Interface replacements in a minibinder against a Nostoc tetratricopeptide repeat protein

The target is a tetratricopeptide repeat protein from Nostoc sp.

Target sequence: MQQEFDDEIAYYEKAINIYSSLNNPHQAGNSYNNLGNVYQAKQDFQNAAECYQVAYEIYSNFQDWSNASQTLGKWGRVLEAQENYAQALPIFIRGLAIGLQHYQDSIGYYINALARMLQQVGERQFQVIWREATGEECAGEVHEAIWAARDELG

Starting binder sequence: ESAFARFRRIIAKVRDAFRDGDDLFEGIEDEMEELEDLLDALRNGDGPPDEDDPLFNMVRDSLQALRFFRDHREDGPDEEVVDEYRDFFDDLFD

Backbone model:
Amino acid sequence: MQQEFDDEIAYYEKAINIYSSLNNPHQAGNSYNNLGNVYQAKQDFQNAAECYQVAYEIYSNFQDWSNASQTLGKWGRVLEAQENYAQALPIFIRGLAIGLQHYQDSIGYYINALARMLQQVGERQFQVIWREATGEECAGEVHEAIWAARDELG
Amino acid sequence: ESAFARFRRIIAKVRDAFRDGDDLFEGIEDEMEELEDLLDALRNGDGPPDEDDPLFNMVRDSLQALRFFRDHREDGPDEEVVDEYRDFFDDLFD
């Protein structure tokens, strides 16, 4: 494995420390997101997910919905790569909610991600997890879009 | 030469300037320009730059940190802030 991953990890760990000491939390969030990208490229999905979670929390606190949505999508995909569908599904539900409310360009991405989750866990488990995350069943136009997208996966 | 090797070489020059210079700001303008050129090259490569690309983000973030350091020079930045940035670039890629 190339030394480049180790150098990249070291870079962002130091950047996180610097931005934290300078009370620059948004740049620390950027550094956590980028560190997550390095771990994802290294296929270290556990560390990638942890980094993306911290980055998402920072971006959400700043109401940076574009970066929050992008990071949330990467977090969900890392959980999906670990076959952790029970944890990925609530992440993608949250991404869809952000898209509907703040960042409409991302809606299609999250519909497709939720369709993959529906295919993997089946309709019953999908609705159980959805109800746990939202308090109600997936219904209406969102339900129609997700199920249609699932049917196109073949 | 890979883009990562180019980045390492530029950062080595920044590190050397920080170790050698009494006034860091006079020593790093050329390196900041080299980072801008590298960032532009990454944007204009055969594929569009991917915001998920760690190298693109490292180049952009390093340039932003150096700009922050330069812009606070005339306000008399805290010696501790200067030392933090000096230590950051000095330790990078050891």
């Amino acid at each position: 494995m190339q030394q480049e991953f180790d150098d990249e990890i070291a870079y962002y760990e130091k950047a996180i420390n610097i931005y934290s000491s300078l009370n620059n939390p948004h740049q620390a969030g950027n550094s956590y997101n980028n560190l997550g990208n390095v771990y994802q490229a290294k296929q270290d999905f556990q560390n990638a997910a942890e980094c993306y979670q911290v980055a998402y929390e920072i971006y959400s606190n700043f109401q940076d919905w574009s970066n929050a949505s992008q990071t949330l999508g990467k977090w969900g995909r890392v959980l999906e790569a670990q076959e952790n569908y029970a944890q990925a599904l609530p992440i993608f539900i949250r991404g869809l909610a952000i898209g509907l409310q703040h960042y409409q360009d991302s809606i299609g991405y999250y519909i497709n991600a939720l369709a993959r989750m529906l295919q993997q866990v089946g309709e019953r488990q999908f609705q159980v997890i959805w109800r746990e995350a939202t308090g109600e069943e997936c219904a209406g136009e969102v339900h129609e879009a997700i199920w249609a997208a699932r049917d196109e996966l073949g | 030469e890979s883009a990562f090797a180019r980045f390492r070489r530029i950062i080595a020059k920044v590190r050397d300037a920080f170790r050698d210079g009494d006034d860091l700001f006079e020593g790093i303008e050329d390196e900041m320009e080299e980072l801008e050129d590298l960032l532009d090259a990454l944007r204009n490569g055969d594929g569009p730059p991917d915001e998920d690309d760690p190298l693109f983000n490292m180049v952009r973030d390093s340039l932003q940190a150096l700009r922050f350091f330069r812009d606070h020079r005339e306000d008399g930045p805290d010696e501790e802030v200067v030392d933090e940035y000096r230590d950051f670039f000095d330790d990078l890629f050891d």

All structures and outcomes described here are computed predictions, not measurements.

Trial 1. The starting binder, which is the first reference, receives P54S/S62T in helix 3. P54 lies against target N37 and V38 and makes a backbone hydrogen bond with target Y12, while S62 hydrogen-bonds to target Y11. Predicted binding by the variant surpasses that of the reference, and it becomes the new reference. Both bonds persist, S54 now rests against target E8, and binder D52 gains packing on target N37. Removing proline may let the helix settle differently, although the two replacements cannot be separated.

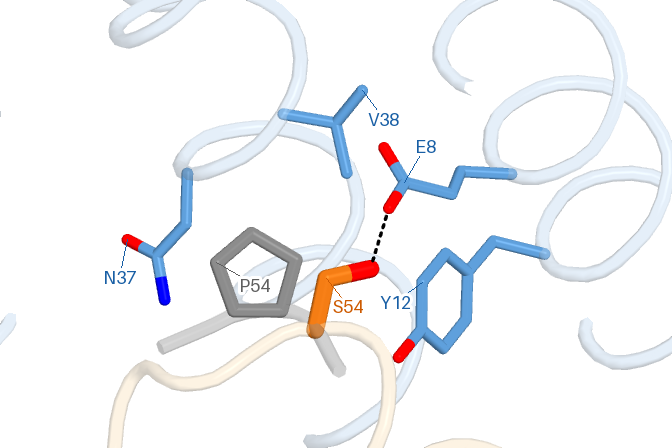
P54S near target E8, Y12, N37 and V38, with the old side chain gray, the new one orange and target residues blue. Throughout, dashed lines are the polar contacts of just the one model drawn; the text follows the consensus of the predictions, so the two can differ.

Trial 2. The binder replacements are S54Y/T62S/F68A, all in helix 3. S54 contacts target E8 and Y12, T62 bonds to target Y11, and F68 has no consistent partner on the target. In this variant, the predicted interaction is greatly weakened, and no reliable binding mode emerges. Serine at 62 was compatible with the starting complex, so crowding by tyrosine at 54 or loss of the F68 ring seems the likelier cause.

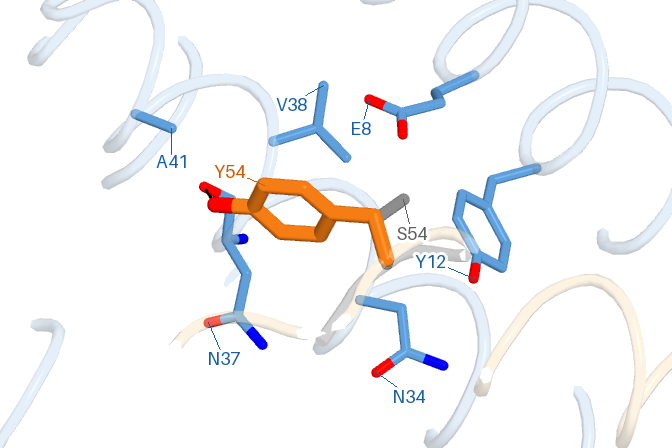
Binder replacement S54Y with target E8, Y12, N37 and V38.

Trial 3. F4R/D53S/T62S alters helix 1, a loop and helix 3 of the binder. F4 lies across target E4, D7 and E8, D53 makes no lasting contact, and T62 bonds to target Y11. Carrying these replacements, the binder is severely impaired in predicted binding and cannot be placed with confidence. Arginine might seem suited to the acidic patch, but the flat phenylalanine ring may supply packing that charge cannot replace.

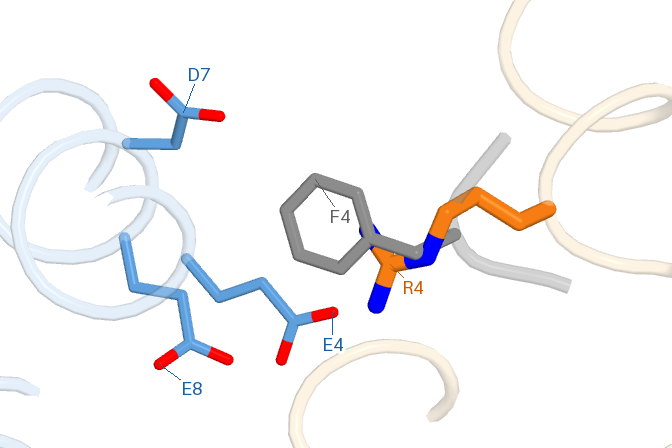
Binder replacement F4R beside target E4, D7 and E8.

Trial 4. In D52E/D61E/F88Y, each binder side chain grows slightly. Loop residue D52 forms a salt bridge with target K74 and bonds to target N37, D61 in helix 3 grazes target Y11 and N34, and F88 in helix 4 sits against target Y11, K14 and I18. Predicted affinity is sharply diminished versus the reference, with no dependable model of the complex. Longer acids could misalign polar contacts, and the tyrosine hydroxyl could be buried without a partner.

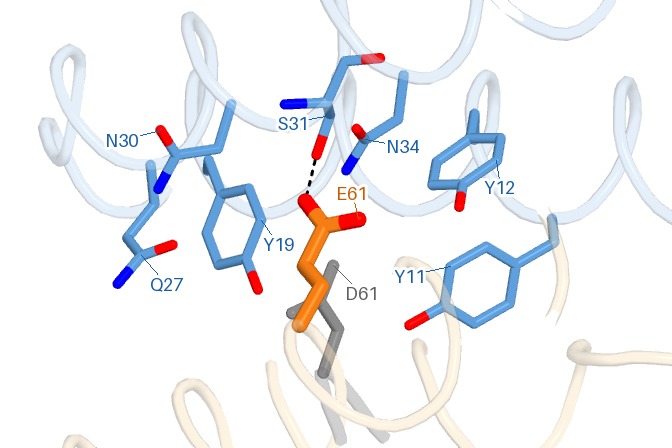
Binder replacement D61E among target Y11, Y12, Y19 and N34.

Trial 5. Y85H/F88M/F93Y changes the binder's helix 4 and the loop after it. Y85 touches target I18, F88 touches target Y11, K14 and I18, and F93 touches target D7. With these replacements, predicted binding weakens greatly and the binder's position becomes uncertain. The original rings probably form a joint nonpolar surface, which more polar rings and a flexible methionine reproduce poorly.

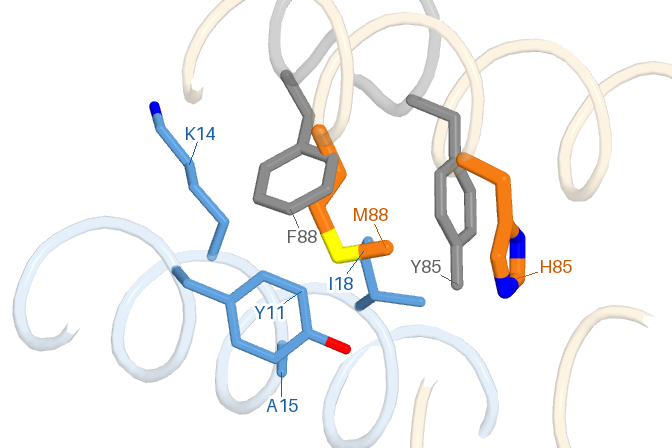
Binder replacements F88M and Y85H with target Y11, K14, A15 and I18.

Trial 6. The binder receives F4L/N57I/F88Y. F4 covers target E4, D7 and E8, N57 in helix 3 hydrogen-bonds to target N34, and F88 meets target Y11, K14 and I18. Predicted binding by the variant trails far behind that of the reference, and no credible complex results. Leucine offers less surface than phenylalanine, and an isoleucine side chain cannot hydrogen-bond. F88Y, shared with trial 4, is also suspect but is not isolated.

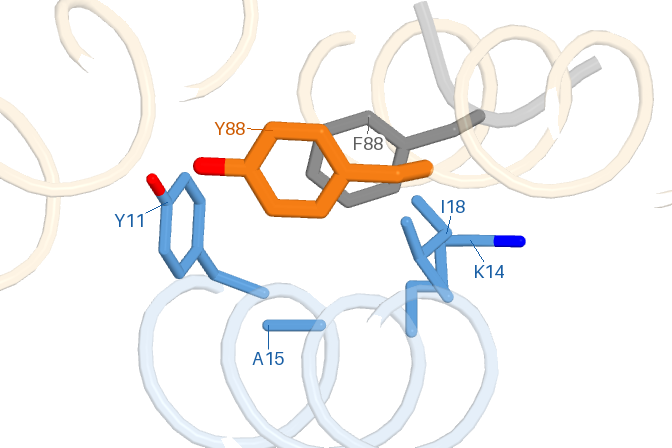
F88Y near target Y11, K14, A15 and I18, with the variant laid onto the earlier design's pose.

Trial 7. T62Q/A65I/E84I spans binder helices 3 and 4. T62 bonds to target Y11, A65 has no regular contact, and E84 bonds to target S21. In this variant, the predicted interaction is greatly strengthened, and it becomes the reference. I65 packs against target I18 and Y19, and I84 against target I18 and S21. Q62 lies on target Y11 and makes a backbone hydrogen bond with it, while binder D61 gains bonds to target Y11 and Y19. Enclosing target I18 between two isoleucines plausibly buries more nonpolar surface, though the credit belongs to the whole set.

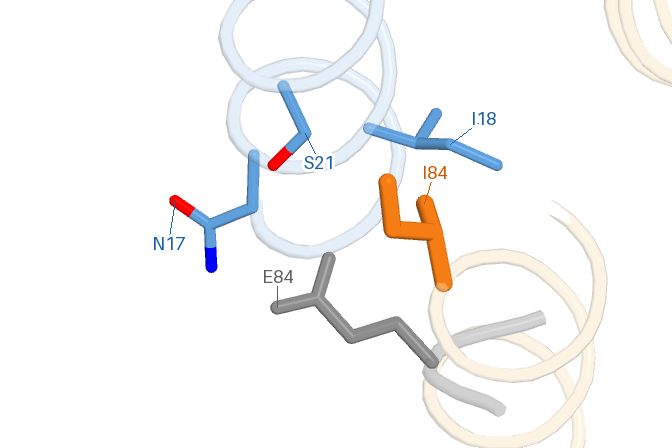
Binder replacement E84I beside target N17, I18 and S21.

Trial 8. The binder replacements are M58G/Y85R/L92F. M58 in helix 3 nestles among target E8, Y11 and Y12, Y85 meets target I18 and L22, and loop residue L92 meets target Y11 and K14. Carrying this set, the binder is strongly impaired in modelled binding and has no well-defined placement. Glycine removes the methionine's packing and may destabilize the helix, while arginine brings charge to a nonpolar patch.

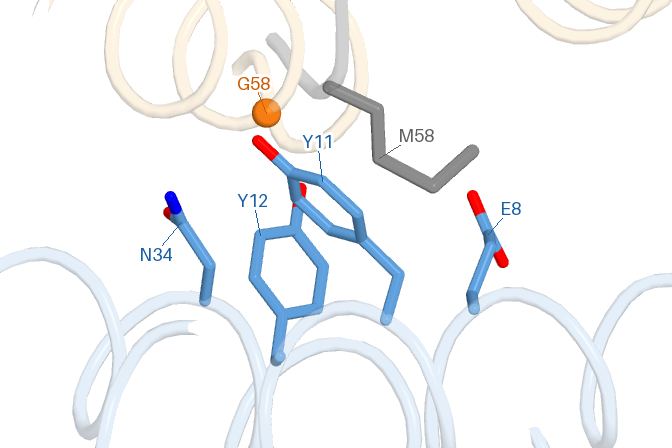
Binder replacement M58G with target E8, Y11, Y12 and N34.

Trial 9. M58H/F88Y/L92D changes binder residues that all touch target Y11. M58 also reaches target E8 and Y12, F88 target K14 and I18, and L92 target K14. Computed affinity is greatly diminished versus the reference, and the bound arrangement is unresolved. Every replacement adds polarity, which suggests that the ring of target Y11 is better served by nonpolar neighbors.

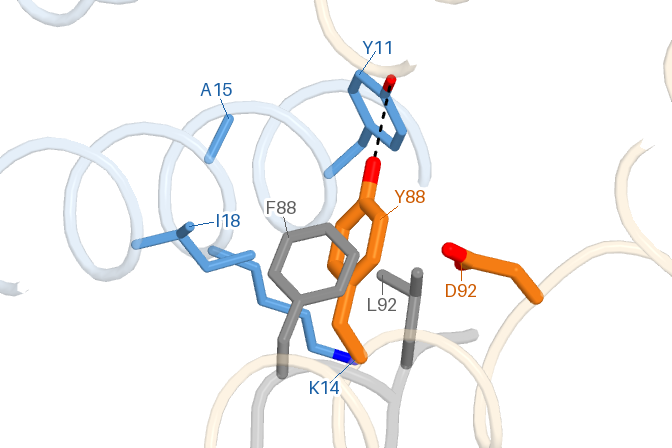
Binder replacements F88Y and L92D near target Y11, K14, A15 and I18.

Trial 10. The binder receives M58H/I84T/L92F. M58 contacts target E8, Y11 and Y12, I84 contacts target I18 and S21, and L92 contacts target Y11 and K14. With these replacements, predicted binding weakens sharply, leaving no trustworthy pose. M58H and L92F both recur from earlier losses, so rigid rings may fit these sites poorly. Threonine would also offer target I18 less nonpolar cover.

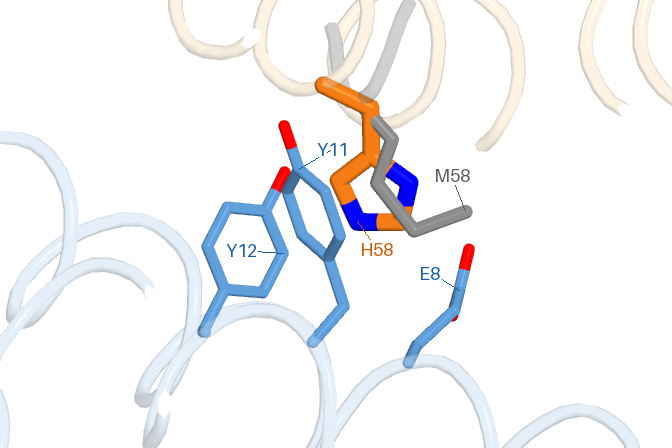
Binder replacement M58H among target E8, Y11 and Y12.

Trial 11. R8G/S54E/M58L alters binder helices 1 and 3. R8 forms a salt bridge with target D7, S54 hydrogen-bonds to target E8, and M58 lies against target E8, Y11 and Y12. Predicted binding by the variant falls far short of that of the reference, and its orientation is uncertain. Removing a positive charge and adding a negative one probably disfavors this acidic stretch of the target. Branched leucine may also fail to follow methionine's path.

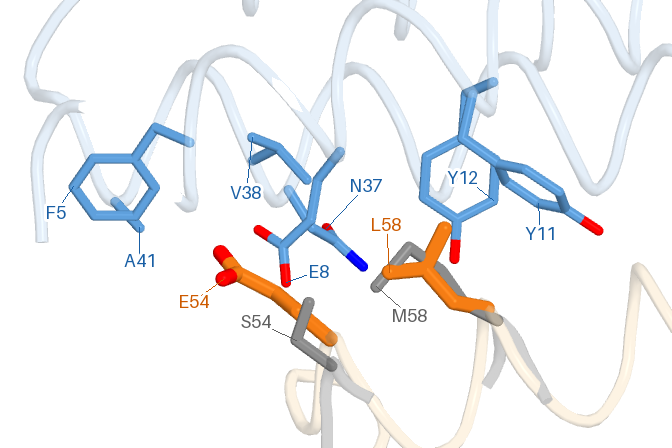
Binder replacements M58L and S54E with target E8, Y11, Y12 and N37.

Trial 12. The binder replacements are D61F/I65W/D87E. D61 bonds to and rests on target Y11 and Y19, I65 touches target I18 and Y19, and D87 in helix 4 makes a backbone hydrogen bond with target K14. In this variant, the predicted interaction is greatly weakened. F61 meets target Y12 instead, W65 spreads over target Y11, A15, I18 and Y19, and E87 makes no stable contact. Binder Q64 and F88 lose hydrogen bonds to target Q27 and K14, respectively, and binder Y85 leaves target L22. The large rings may make their own contacts at the cost of displacing their neighbors.

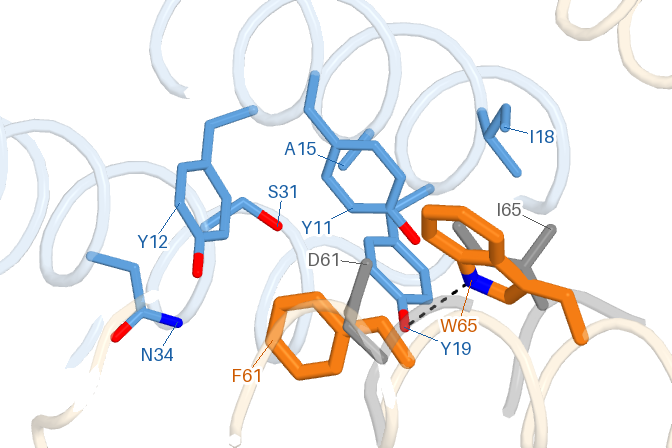
Binder replacements D61F and I65W near target Y11, Y12, I18 and Y19.

Trial 13. The binder receives R8N/E51N/I84K. R8 pairs with target D7, loop residue E51 has no persistent contact, and I84 lies against target I18 and S21. Carrying these replacements, the binder is heavily impaired in predicted binding, with no convincing docked arrangement. Loss of the salt bridge and a new charge beside target I18 are both plausible causes.

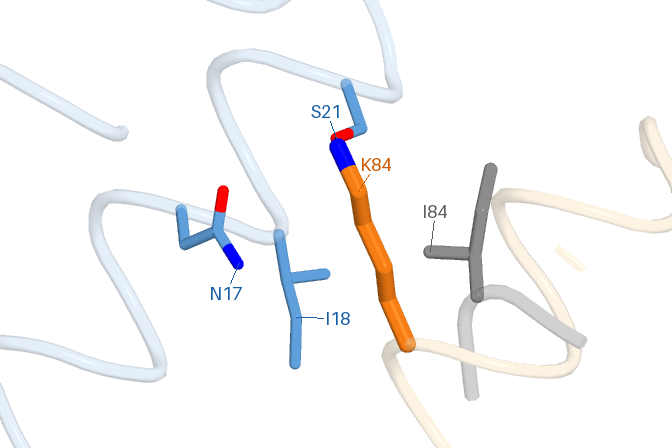
Binder replacement I84K beside target N17, I18 and S21.

Trial 14. D16E/E31R/S54P restores the binder's original proline and changes helices 1 and 2. Neither D16 nor E31 consistently touches the target, whereas S54 bonds to target E8. Predicted affinity is diminished versus the reference. P54 packs against target E8, N37 and V38, and binder N57 engages target N34, but binder D61 loses its packing on target Y11 and Y19. Consistent with trial 1, proline may favor contacts at the start of helix 3 at the expense of its middle, although the other replacements could contribute.

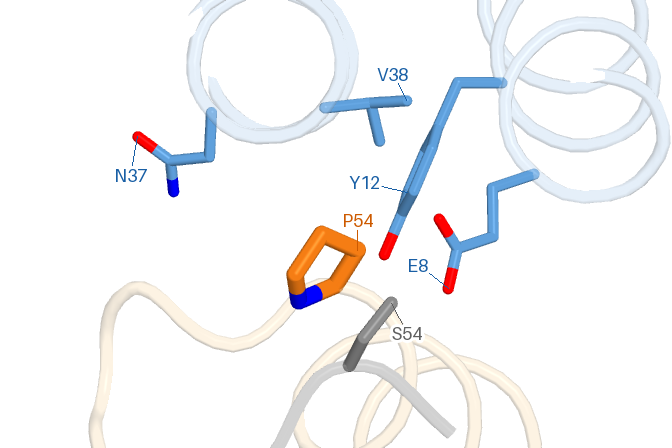
Binder replacement S54P with target E8, Y12, N37 and V38.

Trial 15. The binder replacements are E51Q/N57D/F93Y. E51 lacks a regular target partner, N57 only brushes target Y12 and N34, and F93 rests on target D7 and Y11. With this set, modelled binding weakens greatly, and no reliable complex is obtained. The light contacts of N57 do not readily explain so large a loss. A partly buried charge at 57 may be costly, as may the hydroxyl at 93, also present in trial 5.

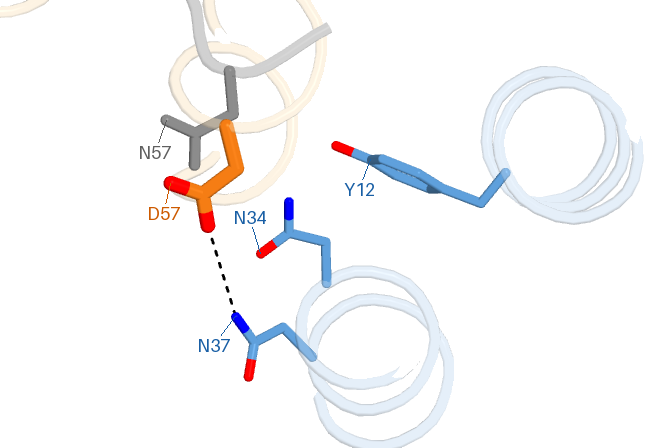
Binder replacement N57D near target Y12, N34 and N37.

Trial 16. F68Q/E80K changes binder helices 3 and 4. In the current reference, F68 lies against target Y19 and N24, while E80 has no sustained contact. Predicted binding by the variant resembles that of the reference, which is kept. Q68 hydrogen-bonds to target N24, K80 remains unengaged, and binder Q64 loses its bonds to target Y19 and Q27. The new polar contact may offset what is lost, and a ring at 68 appears dispensable here.

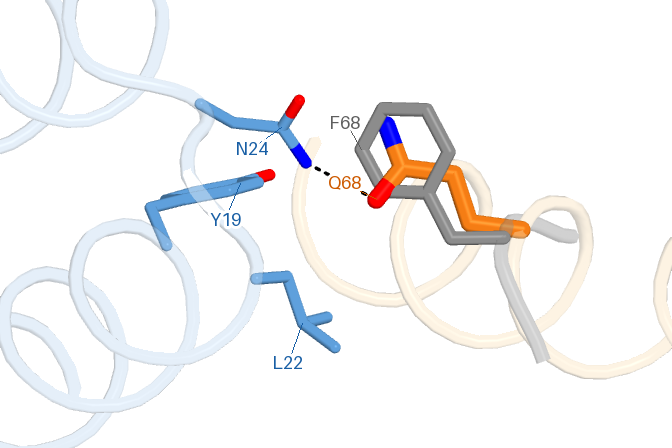
Binder replacement F68Q beside target Y19, L22 and N24.

Trial 17. The binder receives N44Y/D61M/Q64D. N44 in helix 2 has no consistent contact, D61 bonds to target Y11 and Y19, and Q64 in helix 3 bonds to target Y19 and Q27. In this variant, the predicted interaction is strengthened, and it becomes the reference. M61 packs among target Y11, Y12, Y19, N30 and S31, D64 keeps a bond to target Y19, and Y44 finds no lasting partner. Binder F7 also gains packing on target Y11. Flexible, uncharged methionine may fill the site better than aspartate, glutamate (trial 4) or rigid phenylalanine (trial 12), though none of these comparisons isolates position 61.

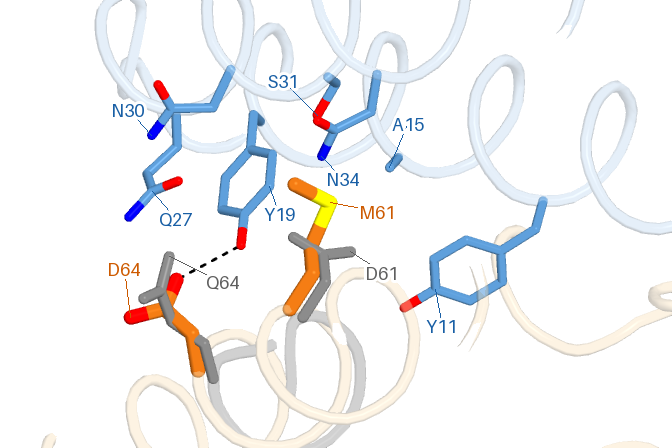
Binder replacements D61M and Q64D with target Y11, Y19, Q27, N30 and S31.

Trial 18. R8K/D40E alters binder helices 1 and 2. R8 forms the salt bridge with target D7, and D40 does not regularly meet the target. Carrying these replacements, the binder is essentially unchanged in predicted binding, and the reference stands. K8 maintains the salt bridge, while binder D52 and I84 gain packing on target N37 and L22, respectively. Taken with trials 11 and 13, this suggests that positive charge at 8 matters more than arginine's particular shape.

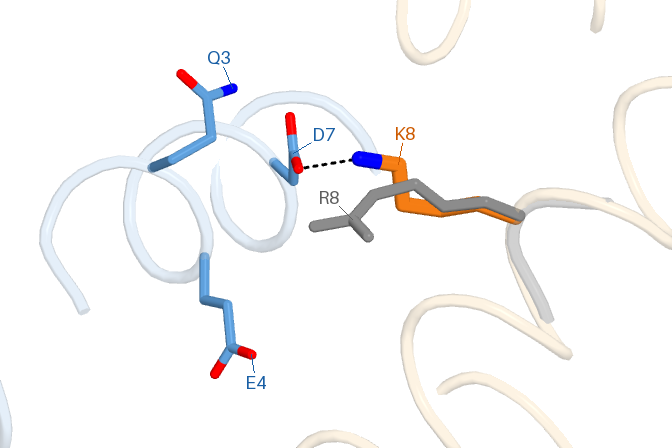
Binder replacement R8K near target Q3, E4 and D7.

The best design overall is that of trial 17. It carries N44Y/P54S/D61M/S62Q/Q64D/A65I/E84I relative to the start, accumulated in trials 1, 7 and 17. Its predicted binding is far better than that of the starting binder, and its interface is modelled with confidence.

Final binder sequence: ESAFARFRRIIAKVRDAFRDGDDLFEGIEDEMEELEDLLDALRYGDGPPDEDDSLFNMVRMQLDILRFFRDHREDGPDEEVVDIYRDFFDDLFD

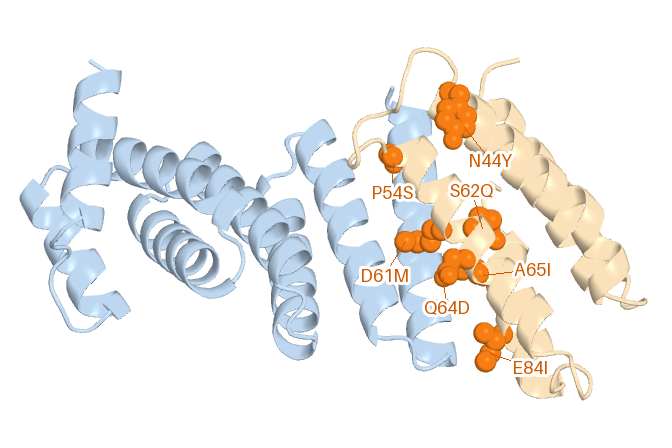
The whole final complex, with the target pale blue, the binder pale orange and side chains that differ from the start as orange spheres.

The predictions favor a binder that covers target Y11, Y12, I18 and Y19 with closely fitted, mostly nonpolar side chains. On binder helix 3, this means flexible methionines at 58 and 61, glutamine at 62 to pack and hydrogen-bond, and isoleucine at 65. On helix 4 and the following loop, I84, Y85, F88, L92 and F93 continue that surface, and helix 1 adds the rings of F4 and F7. Around this core, the favored polar groups are a positive residue at binder position 8 for target D7, acids at 52 and 91 for target K74 and K14, and a hydrogen-bonding residue at 64 for target Y19. The best design also has a small serine at 54 and a neutral asparagine at 57, while position 68 appears to accept either phenylalanine or glutamine.

The predictions disfavor sets of replacements that put charge or added polarity at binder positions 84, 85, 88, 92 and 93, replace F4 or M58, remove the positive charge at 8, or introduce large rings at 54, 61 and 65. Because every trial combines replacements, these preferences are inferences, best supported where related changes recur with the same predicted outcome.